The target was the UPF0225 protein EHSB41UT_04374 from Oceanospirillales.

Target sequence: MPQTISPDASCLCGSQKTYAECCQPFHHGFHNKEALPQTAKQLMRSRYCAWALGMVDYIFDTTWPKQQAGLSRKDLQDWADRTAWQELIIVDTAAGQAGDKEGEVEFKARFRLPPVEKIHEHHERSRFVHEDDRWFFVDPTLPVRSATTVGRNDPCPCGSGKKYKKCCG

Starting minibinder sequence: SRRILKEGIKKLDDVVSKMIILNPERAHYLLRDIAKLLGADETLKRIEDAIKKEKGMKEVIDAILALLQWIKENQ

Modelled complex:
């Protein structure tokens, strides 16, 4: 279930800004392009904050659209509901500035899996692409699907034997 | 043995640390192998059933917690 925090609270992403000044505009405005991360780093911070708040629609919407067919909102929500995020550390960036088409962000994200008290650390160098005026996360575990490569009545590339429109489409 | 227990803890920690980008099917297979390594027979049976029934993230998390509890009880 999504959580709420005060807009005046320090943003969970560790930027030292309030939520209202940092990630909140993106959480509310990404879908309709009213407020968009301008860099891959901003997108990464906003996704971390969304994970911490259980806002899995934001996680879904900010994943590269060609990969969204492979996502399960239920699985995203189940993971988000069980994790207690502690800290985000940005280690490095490569490209991903305004005007770039691609970028990379290396980060460490620390969390607990209650009731276990041990702090786990996810360390990743993530790839991002800028497409249709928005930055998107590229999921290294998901296939890339394109409308130009799979027609609605074609066999689904997942191997189910169903037509694309009846499976992943 | 204590060496096998340490190996199992390290492998489980690696799985948990990567869950944000790890799909449930892959996670179940990794956890199955960890349960086999550790001799956590009840948890192994539950994971194998979850694989057979194509269960998702909830069952992955349950298996992780069961393995962590098993480790705590066998240290």
């Amino acid at each position: 279930m999504p959580q709420t925090i005060s807009p005046d609270a320090s943003c969970l992403c560790g930027s030292q800004k309030t939520y209202a000044e940092c990630c909140q505009p993106f959480h509310h405005g990404f879908h309709n392009k009213e407020a968009l991360p301008q860099t891959a780093k901003q997108l990464m911070r906003s996704r971390y904050c969304a994970w911490a708040l259980g806002m899995v629609d934001y996680i879904f919407d900010t994943t590269w659209p060609k990969q969204q067919a492979g996502l399960s909102r239920k699985d995203l929500q189940d993971w988000a509901d069980r994790t207690a995020w502690q800290e985000l550390i940005i280690v490095d960036t490569a490209a991903g500035q305004a005007g770039d088409k691609e970028g990379e962000v290396e980060f460490k994200a620390r969390f607990r899996l209650p009731p276990v008290e041990k702090i786990h650390e996810h360390h990743e160098r993530s790839r991002f692409v800028h497409e249709d005026d928005r930055w998107f996360f590229v999921d290294p575990t998901l296939p890339v699907r394109s409308a130009t490569t799979v027609g609605r009545n074609d066999p689904c590339p997942c191997g189910s034997g169903k037509k694309y429109k009846k499976c992943c489409g | 043995s204590r060496r096998i227990l340490k190996e199992g803890i390290k492998k489980l920690d690696d799985v948990v640390s990567k869950m944000i980008i790890l799909n449930p099917e892959r996670a179940h297979y990794l956890l199955r192998d960890i349960a086999k390594l550790l001799g956590a027979d009840e948890t192994l049976k539950r994971i194998e059933d979850a694989i057979k029934k194509e269960k998702g993230m909830k069952e992955v998390i349950d298996a992780i917690l069961a393995l962590l509890q098993w480790i705590k009880e066998n240290q």

Every structure described here, and every gain, loss or tie in binding, was computed rather than measured.

## Design 1: Ser17

Against the starting sequence, changing binder serine 17 to glutamine lost heavily on predicted binding. The serine had hydrogen-bonded to the backbone of target Glu121, whereas glutamine only rested against that residue, although the backbone hydrogen bond to target His122 survived. Binder Ile20 and Ile21 also lost contact with target Trp51 and His122, respectively, suggesting that the longer side chain displaced the adjacent loop. The starting sequence remained the template, meaning the best design so far, on which each edit was made.

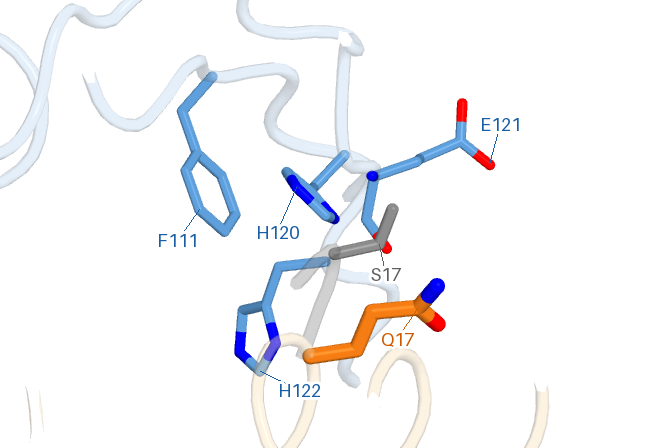
Serine 17 to glutamine, with the old side chain in gray, the new one in orange, and target Phe111, His120, Glu121 and His122 in blue. Here and below, any dashes link polar atoms that lie close in one sampled model; the text follows the consensus of the predictions, so the two can differ.

## Design 2: Ile21

Binder isoleucine 21 was changed to lysine, and predicted affinity worsened sharply. This loop isoleucine had lain against target His122 and Glu124, and the lysine variant could not be placed reliably on the target. A branched hydrophobic side chain may matter more here than a charge complementary to the glutamate.

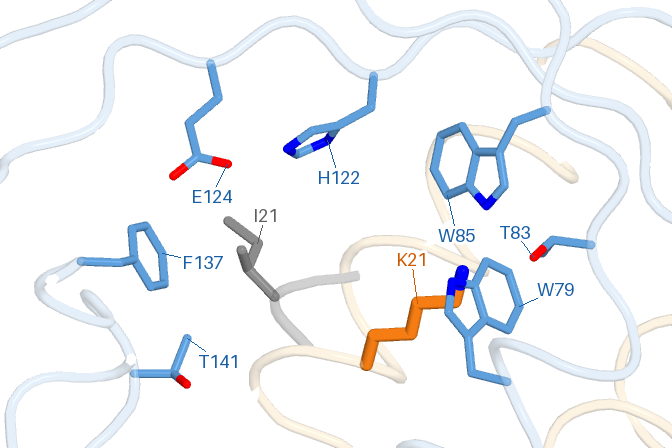
Isoleucine 21 to lysine, overlaid on the template's pose, near target Trp85, His122 and Glu124.

## Design 3: Pro24

The edit of proline 24 to arginine, in binder helix 2, did not appreciably change predicted binding. Proline had sat against target Asp75, which arginine only grazed, and binder Ile20 lost its contact with target Trp51. The opposite charges formed no salt bridge, and the edit was not kept.

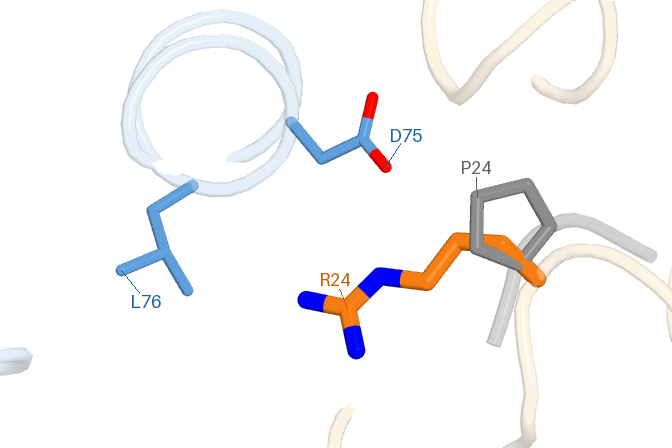
Proline 24 to arginine, beside target Asp75 and Leu76.

## Design 4: Ile61

Changing isoleucine 61 to lysine, in binder helix 4, gave a design predicted to bind far more loosely than the template. Isoleucine had packed against Trp79 and Arg82 on a target helix, and the variant had no dependable bound arrangement. A positive charge was probably hard to accommodate against the tryptophan ring with an arginine so close.

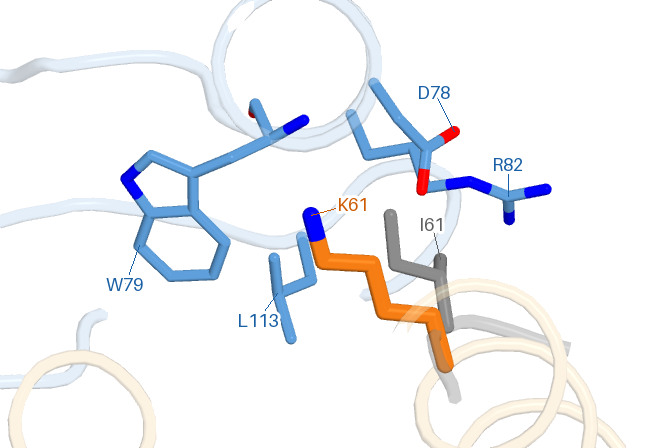
Isoleucine 61 to lysine, with target Asp78, Trp79, Arg82 and Leu113.

## Design 5: Asp13

Against the template, aspartate 13 to alanine lost by a wide margin on computed binding. The aspartate, in binder helix 1, had formed a salt bridge with target Lys118. Alanine cannot pair with that charge, which may explain why the variant's position on the target became uncertain.

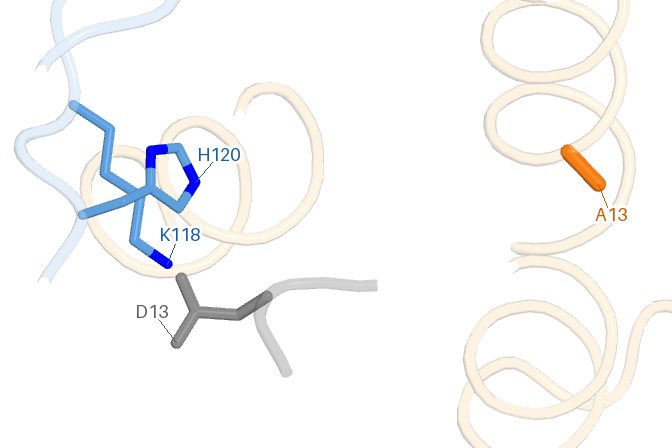
Aspartate 13 to alanine, overlaid on the template's pose, near target Lys118 and His120.

## Design 6: Asn23

Binder asparagine 23 was changed to arginine, and predicted affinity improved. The loop asparagine had made no consistent contact with the target, while the longer arginine just reached target Thr141 and Leu142. Such light contact did not clearly explain the gain. This design became the template.

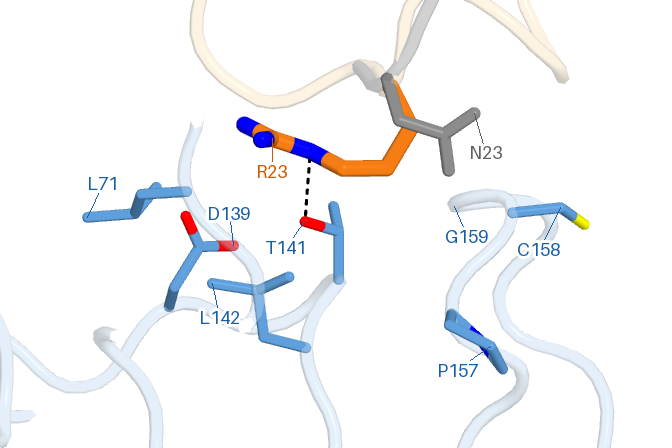
Asparagine 23 to arginine, with target Asp139, Thr141 and Leu142.

## Design 7: Val16

The edit of valine 16 to alanine, in binder helix 1, hurt predicted binding. Valine had touched both Phe111 and His120 of the target, but alanine reached only His120. The loss of hydrophobic packing against the phenylalanine ring was the likely cause, and valine was retained.

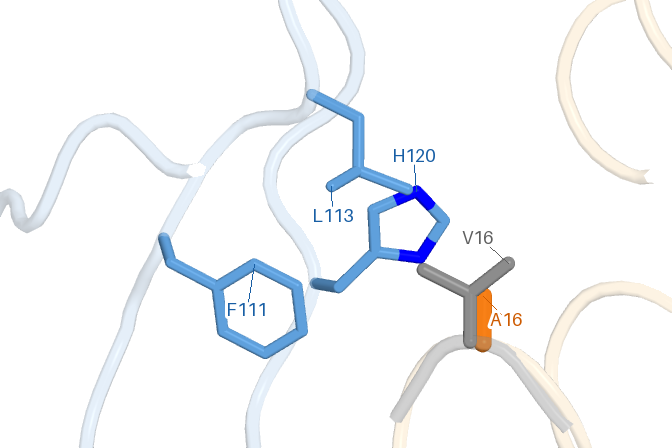
Valine 16 to alanine, facing target Phe111, Leu113 and His120.

## Design 8: Glu25

Changing glutamate 25 to arginine, in binder helix 2, gave a design expected to bind about as tightly as the template. Glutamate had no stable target partner, whereas arginine lay against target Lys165 and hydrogen-bonded to its backbone. Binder Arg23 also gained contact with target Cys168, and binder Arg26 with target Lys162. However, Arg25 and Arg26 sat near the positive charges of target Arg152 and Lys162, respectively, so repulsion may have offset the new contacts. The edit was dropped.

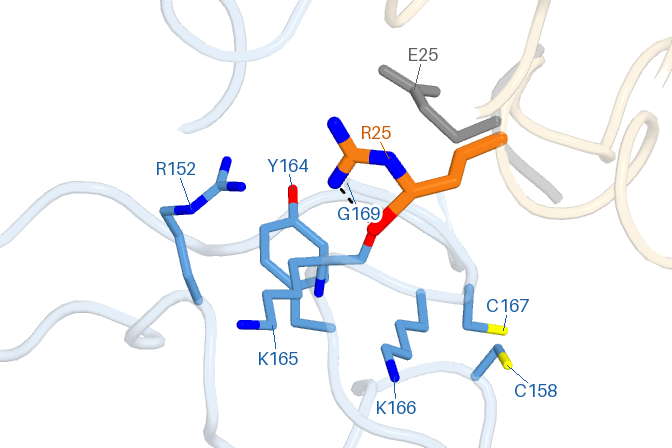
Glutamate 25 to arginine, with target Arg152, Tyr164 and Lys165.

## Design 9: Lys58

Against the template, lysine 58 to arginine roughly tied on predicted binding. The lysine, in binder helix 4, had brushed target Lys74 and Asp78, and arginine made only glancing contact with Asp78. Exchanging one positive side chain for another at this peripheral site appeared to matter little, and lysine stayed.

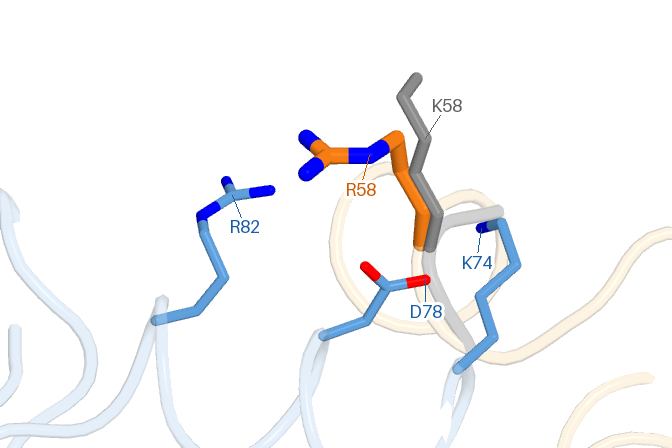
Lysine 58 to arginine, near target Lys74, Asp78 and Arg82.

## Design 10: Val16

Binder valine 16 was changed to phenylalanine, and modelled affinity worsened greatly. The ring kept valine's contacts with target Phe111 and His120 and added Leu113, but binder Ile20 lost contact with target Trp51. Together with the alanine result, this suggested a site of limited size, which alanine underfilled and phenylalanine crowded.

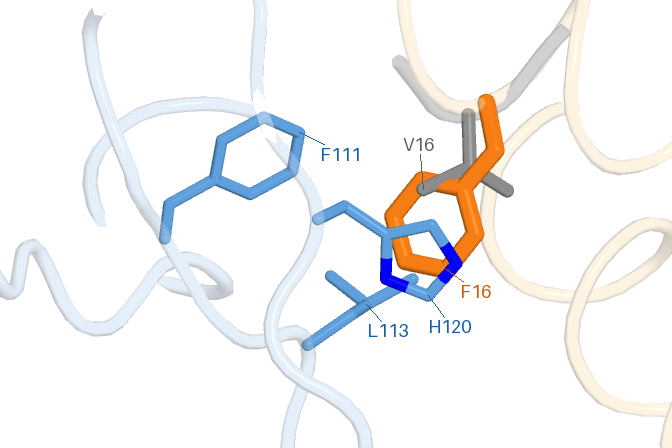
Valine 16 to phenylalanine, facing target Phe111, Leu113 and His120.

## Design 11: Met19

The edit of methionine 19 to valine, in binder helix 1, left predicted binding essentially unchanged. Both side chains rested on target Trp79. Binder Ile20 switched from target Trp85 to Trp79, and binder Lys58 settled against target Asp78. Either hydrophobic residue apparently sufficed, and the template kept methionine.

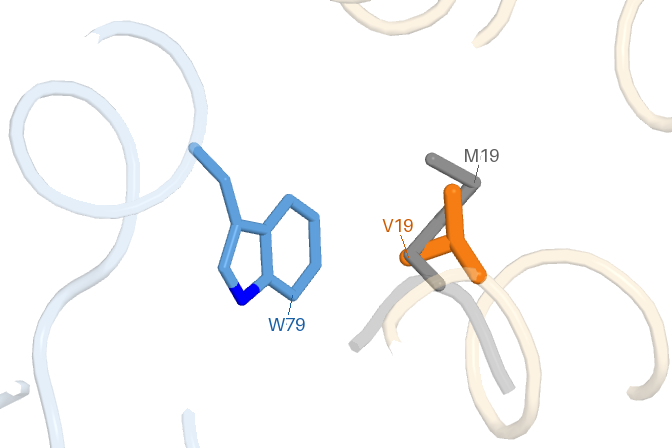
Methionine 19 to valine, beside target Trp79.

## Design 12: Leu68

Changing leucine 68 to tyrosine, in binder helix 4, gave a design predicted to bind more tightly than the template. In the template, leucine had only skimmed Val116 in a target loop, whereas tyrosine packed against it. The larger aromatic side chain probably closed a gap at this edge of the interface. The edit was carried forward alongside Arg23.

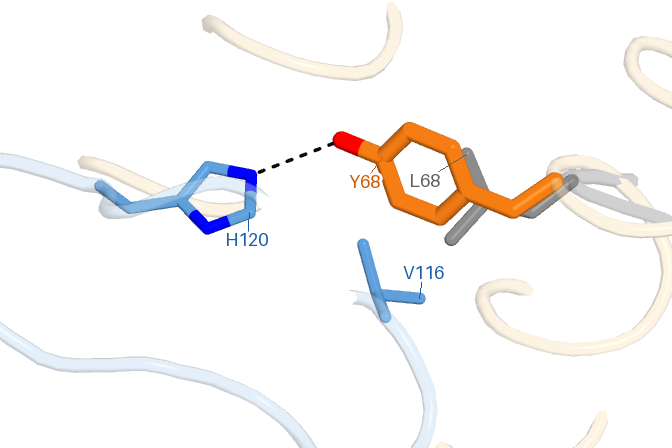
Leucine 68 to tyrosine, with target Val116 and His120.

## Design 13: Ile20

Against the template, binder isoleucine 20 to proline won on predicted binding. Isoleucine had contacted target Trp51, Trp85 and His122. Proline kept His122 and exchanged those tryptophans for Trp79, while binder Ile21 picked up a contact with target Glu124 that had also been present at the start. Because proline restricts the backbone, it may have held this loop in a shape suited to the target. This design became the template.

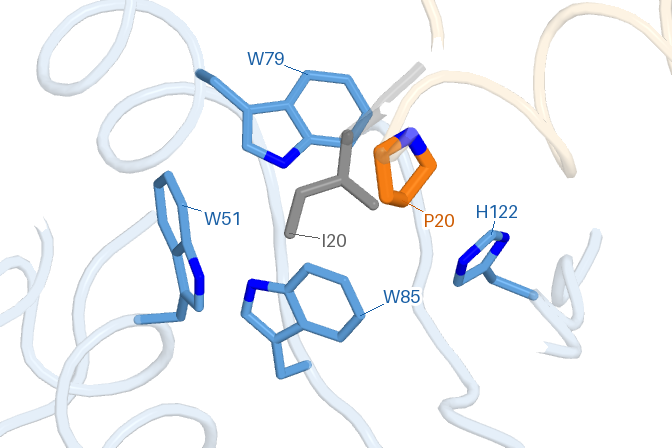
Isoleucine 20 to proline, among target Trp51, Trp79, Trp85 and His122.

## Design 14: Leu65

Leucine 65, in binder helix 4, was changed to glutamate, and predicted affinity was maintained. Both residues lay against target Pro115, and glutamate added a salt bridge with target Arg82. The cost of stripping water from the carboxylate may have cancelled the benefit of that pairing. Leucine was retained.

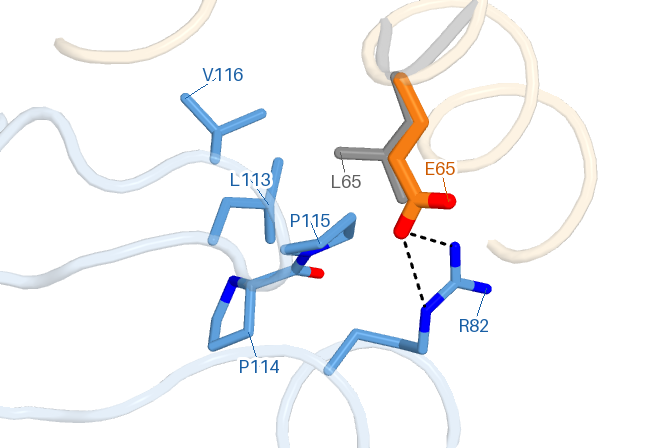
Leucine 65 to glutamate, with target Arg82, Leu113 and Pro115.

## Design 15: Ile61

The edit of binder isoleucine 61 to tyrosine hurt computed binding. Tyrosine kept the contacts with target Trp79 and Arg82 and also reached Asp78, but binder Met57 parted from target Trp79, and binder Ile21 from target Glu124. The ring seemed to gain its contact at the expense of packing elsewhere, and the template was unchanged.

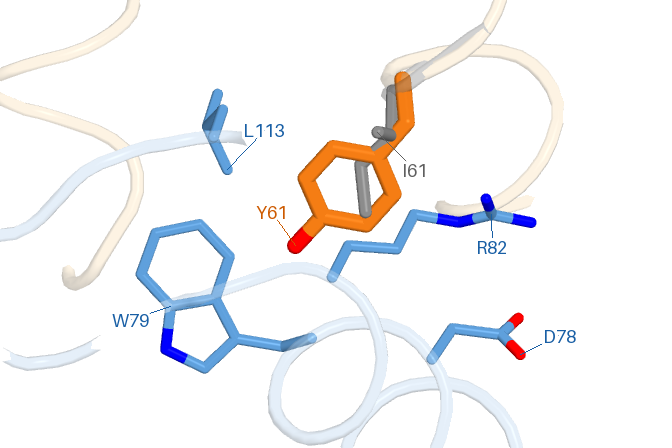
Isoleucine 61 to tyrosine, with target Asp78, Trp79, Arg82 and Leu113.

## Design 16: Lys58

Changing binder lysine 58 to tyrosine gave a design with about the same predicted affinity as the template. Lysine had made only faint contact with target Lys74, Asp78 and Arg82. Tyrosine leaned on Asp78 and Arg82, and its backbone hydrogen-bonded to the arginine. The contacts did not explain why this closer fit brought no gain, and the edit was not kept.

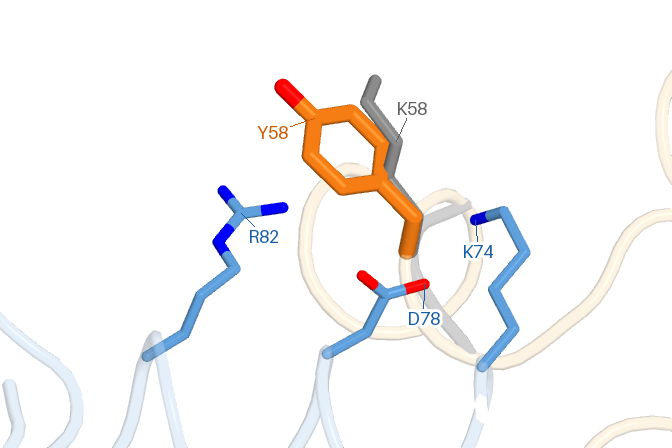
Lysine 58 to tyrosine, near target Lys74, Asp78 and Arg82.

## Design 17: Arg23

Against the template, binder arginine 23 to lysine roughly tied on modelled binding. Arginine had lightly touched target Thr141 and Leu142, while lysine sat more firmly against Thr141 alone. Either long, positive side chain seemed to suit the position, and arginine remained.

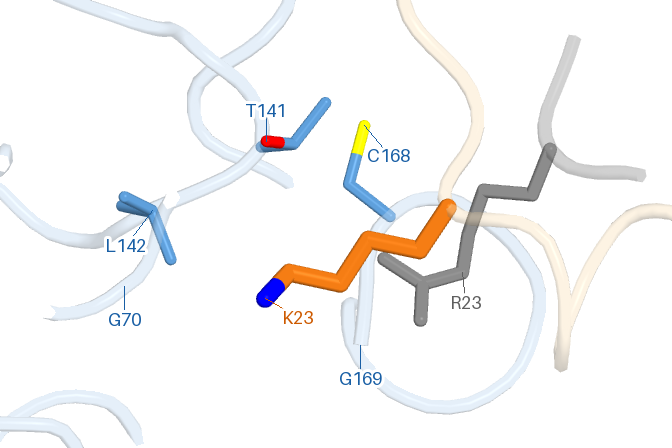
Arginine 23 to lysine, near target Thr141 and Leu142.

## Final design and target preferences

The best design overall was design 13, which combined asparagine 23 to arginine, leucine 68 to tyrosine and isoleucine 20 to proline. Its predicted binding was far better than that of the starting sequence.

Final sequence: SRRILKEGIKKLDDVVSKMPILRPERAHYLLRDIAKLLGADETLKRIEDAIKKEKGMKEVIDAILALYQWIKENQ

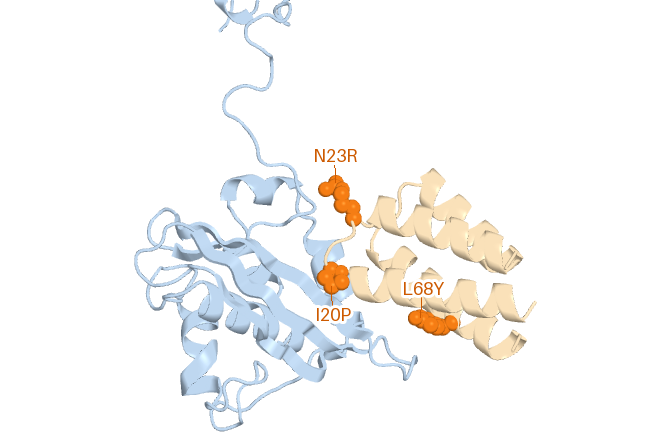
The whole final complex, with the target in pale blue, the binder in pale orange and the side chains that differ from the start as orange spheres.

The predictions favored closely fitted hydrophobic packing supported by specific polar contacts. In binder helix 1, this meant aspartate at 13 to pair with target Lys118, a valine-sized residue at 16 against target Phe111, Leu113 and His120, and methionine or valine at 19 on target Trp79. The small serine was preferred at 17, where the binder backbone hydrogen-bonded to target His122, although its bond to target Glu121 was absent from the final model. In the following loop, the predictions favored proline at 20 against target Trp79 and His122, isoleucine at 21 against target His122 and Glu124, and arginine or lysine at 23.

Binder helix 4 supplied the rest of the interface. Met57 and Ile61 covered the target helix around Trp79, Asp62 formed a salt bridge with target Arg82, and Ile64 and Leu65 met target Leu113 and Pro115, though positions 57, 62 and 64 were never varied. Tyrosine was favored over leucine at 68, where it lay against target Val116 and His120.

The substitutions tried at binder positions 24, 25, 58 and 65 made little predicted difference, even when they added contacts. The predictions argued against removing the charge at 13, shrinking or enlarging Val16, lengthening Ser17 to glutamine, placing lysine at 21 or 61, and putting a bulky ring at 61.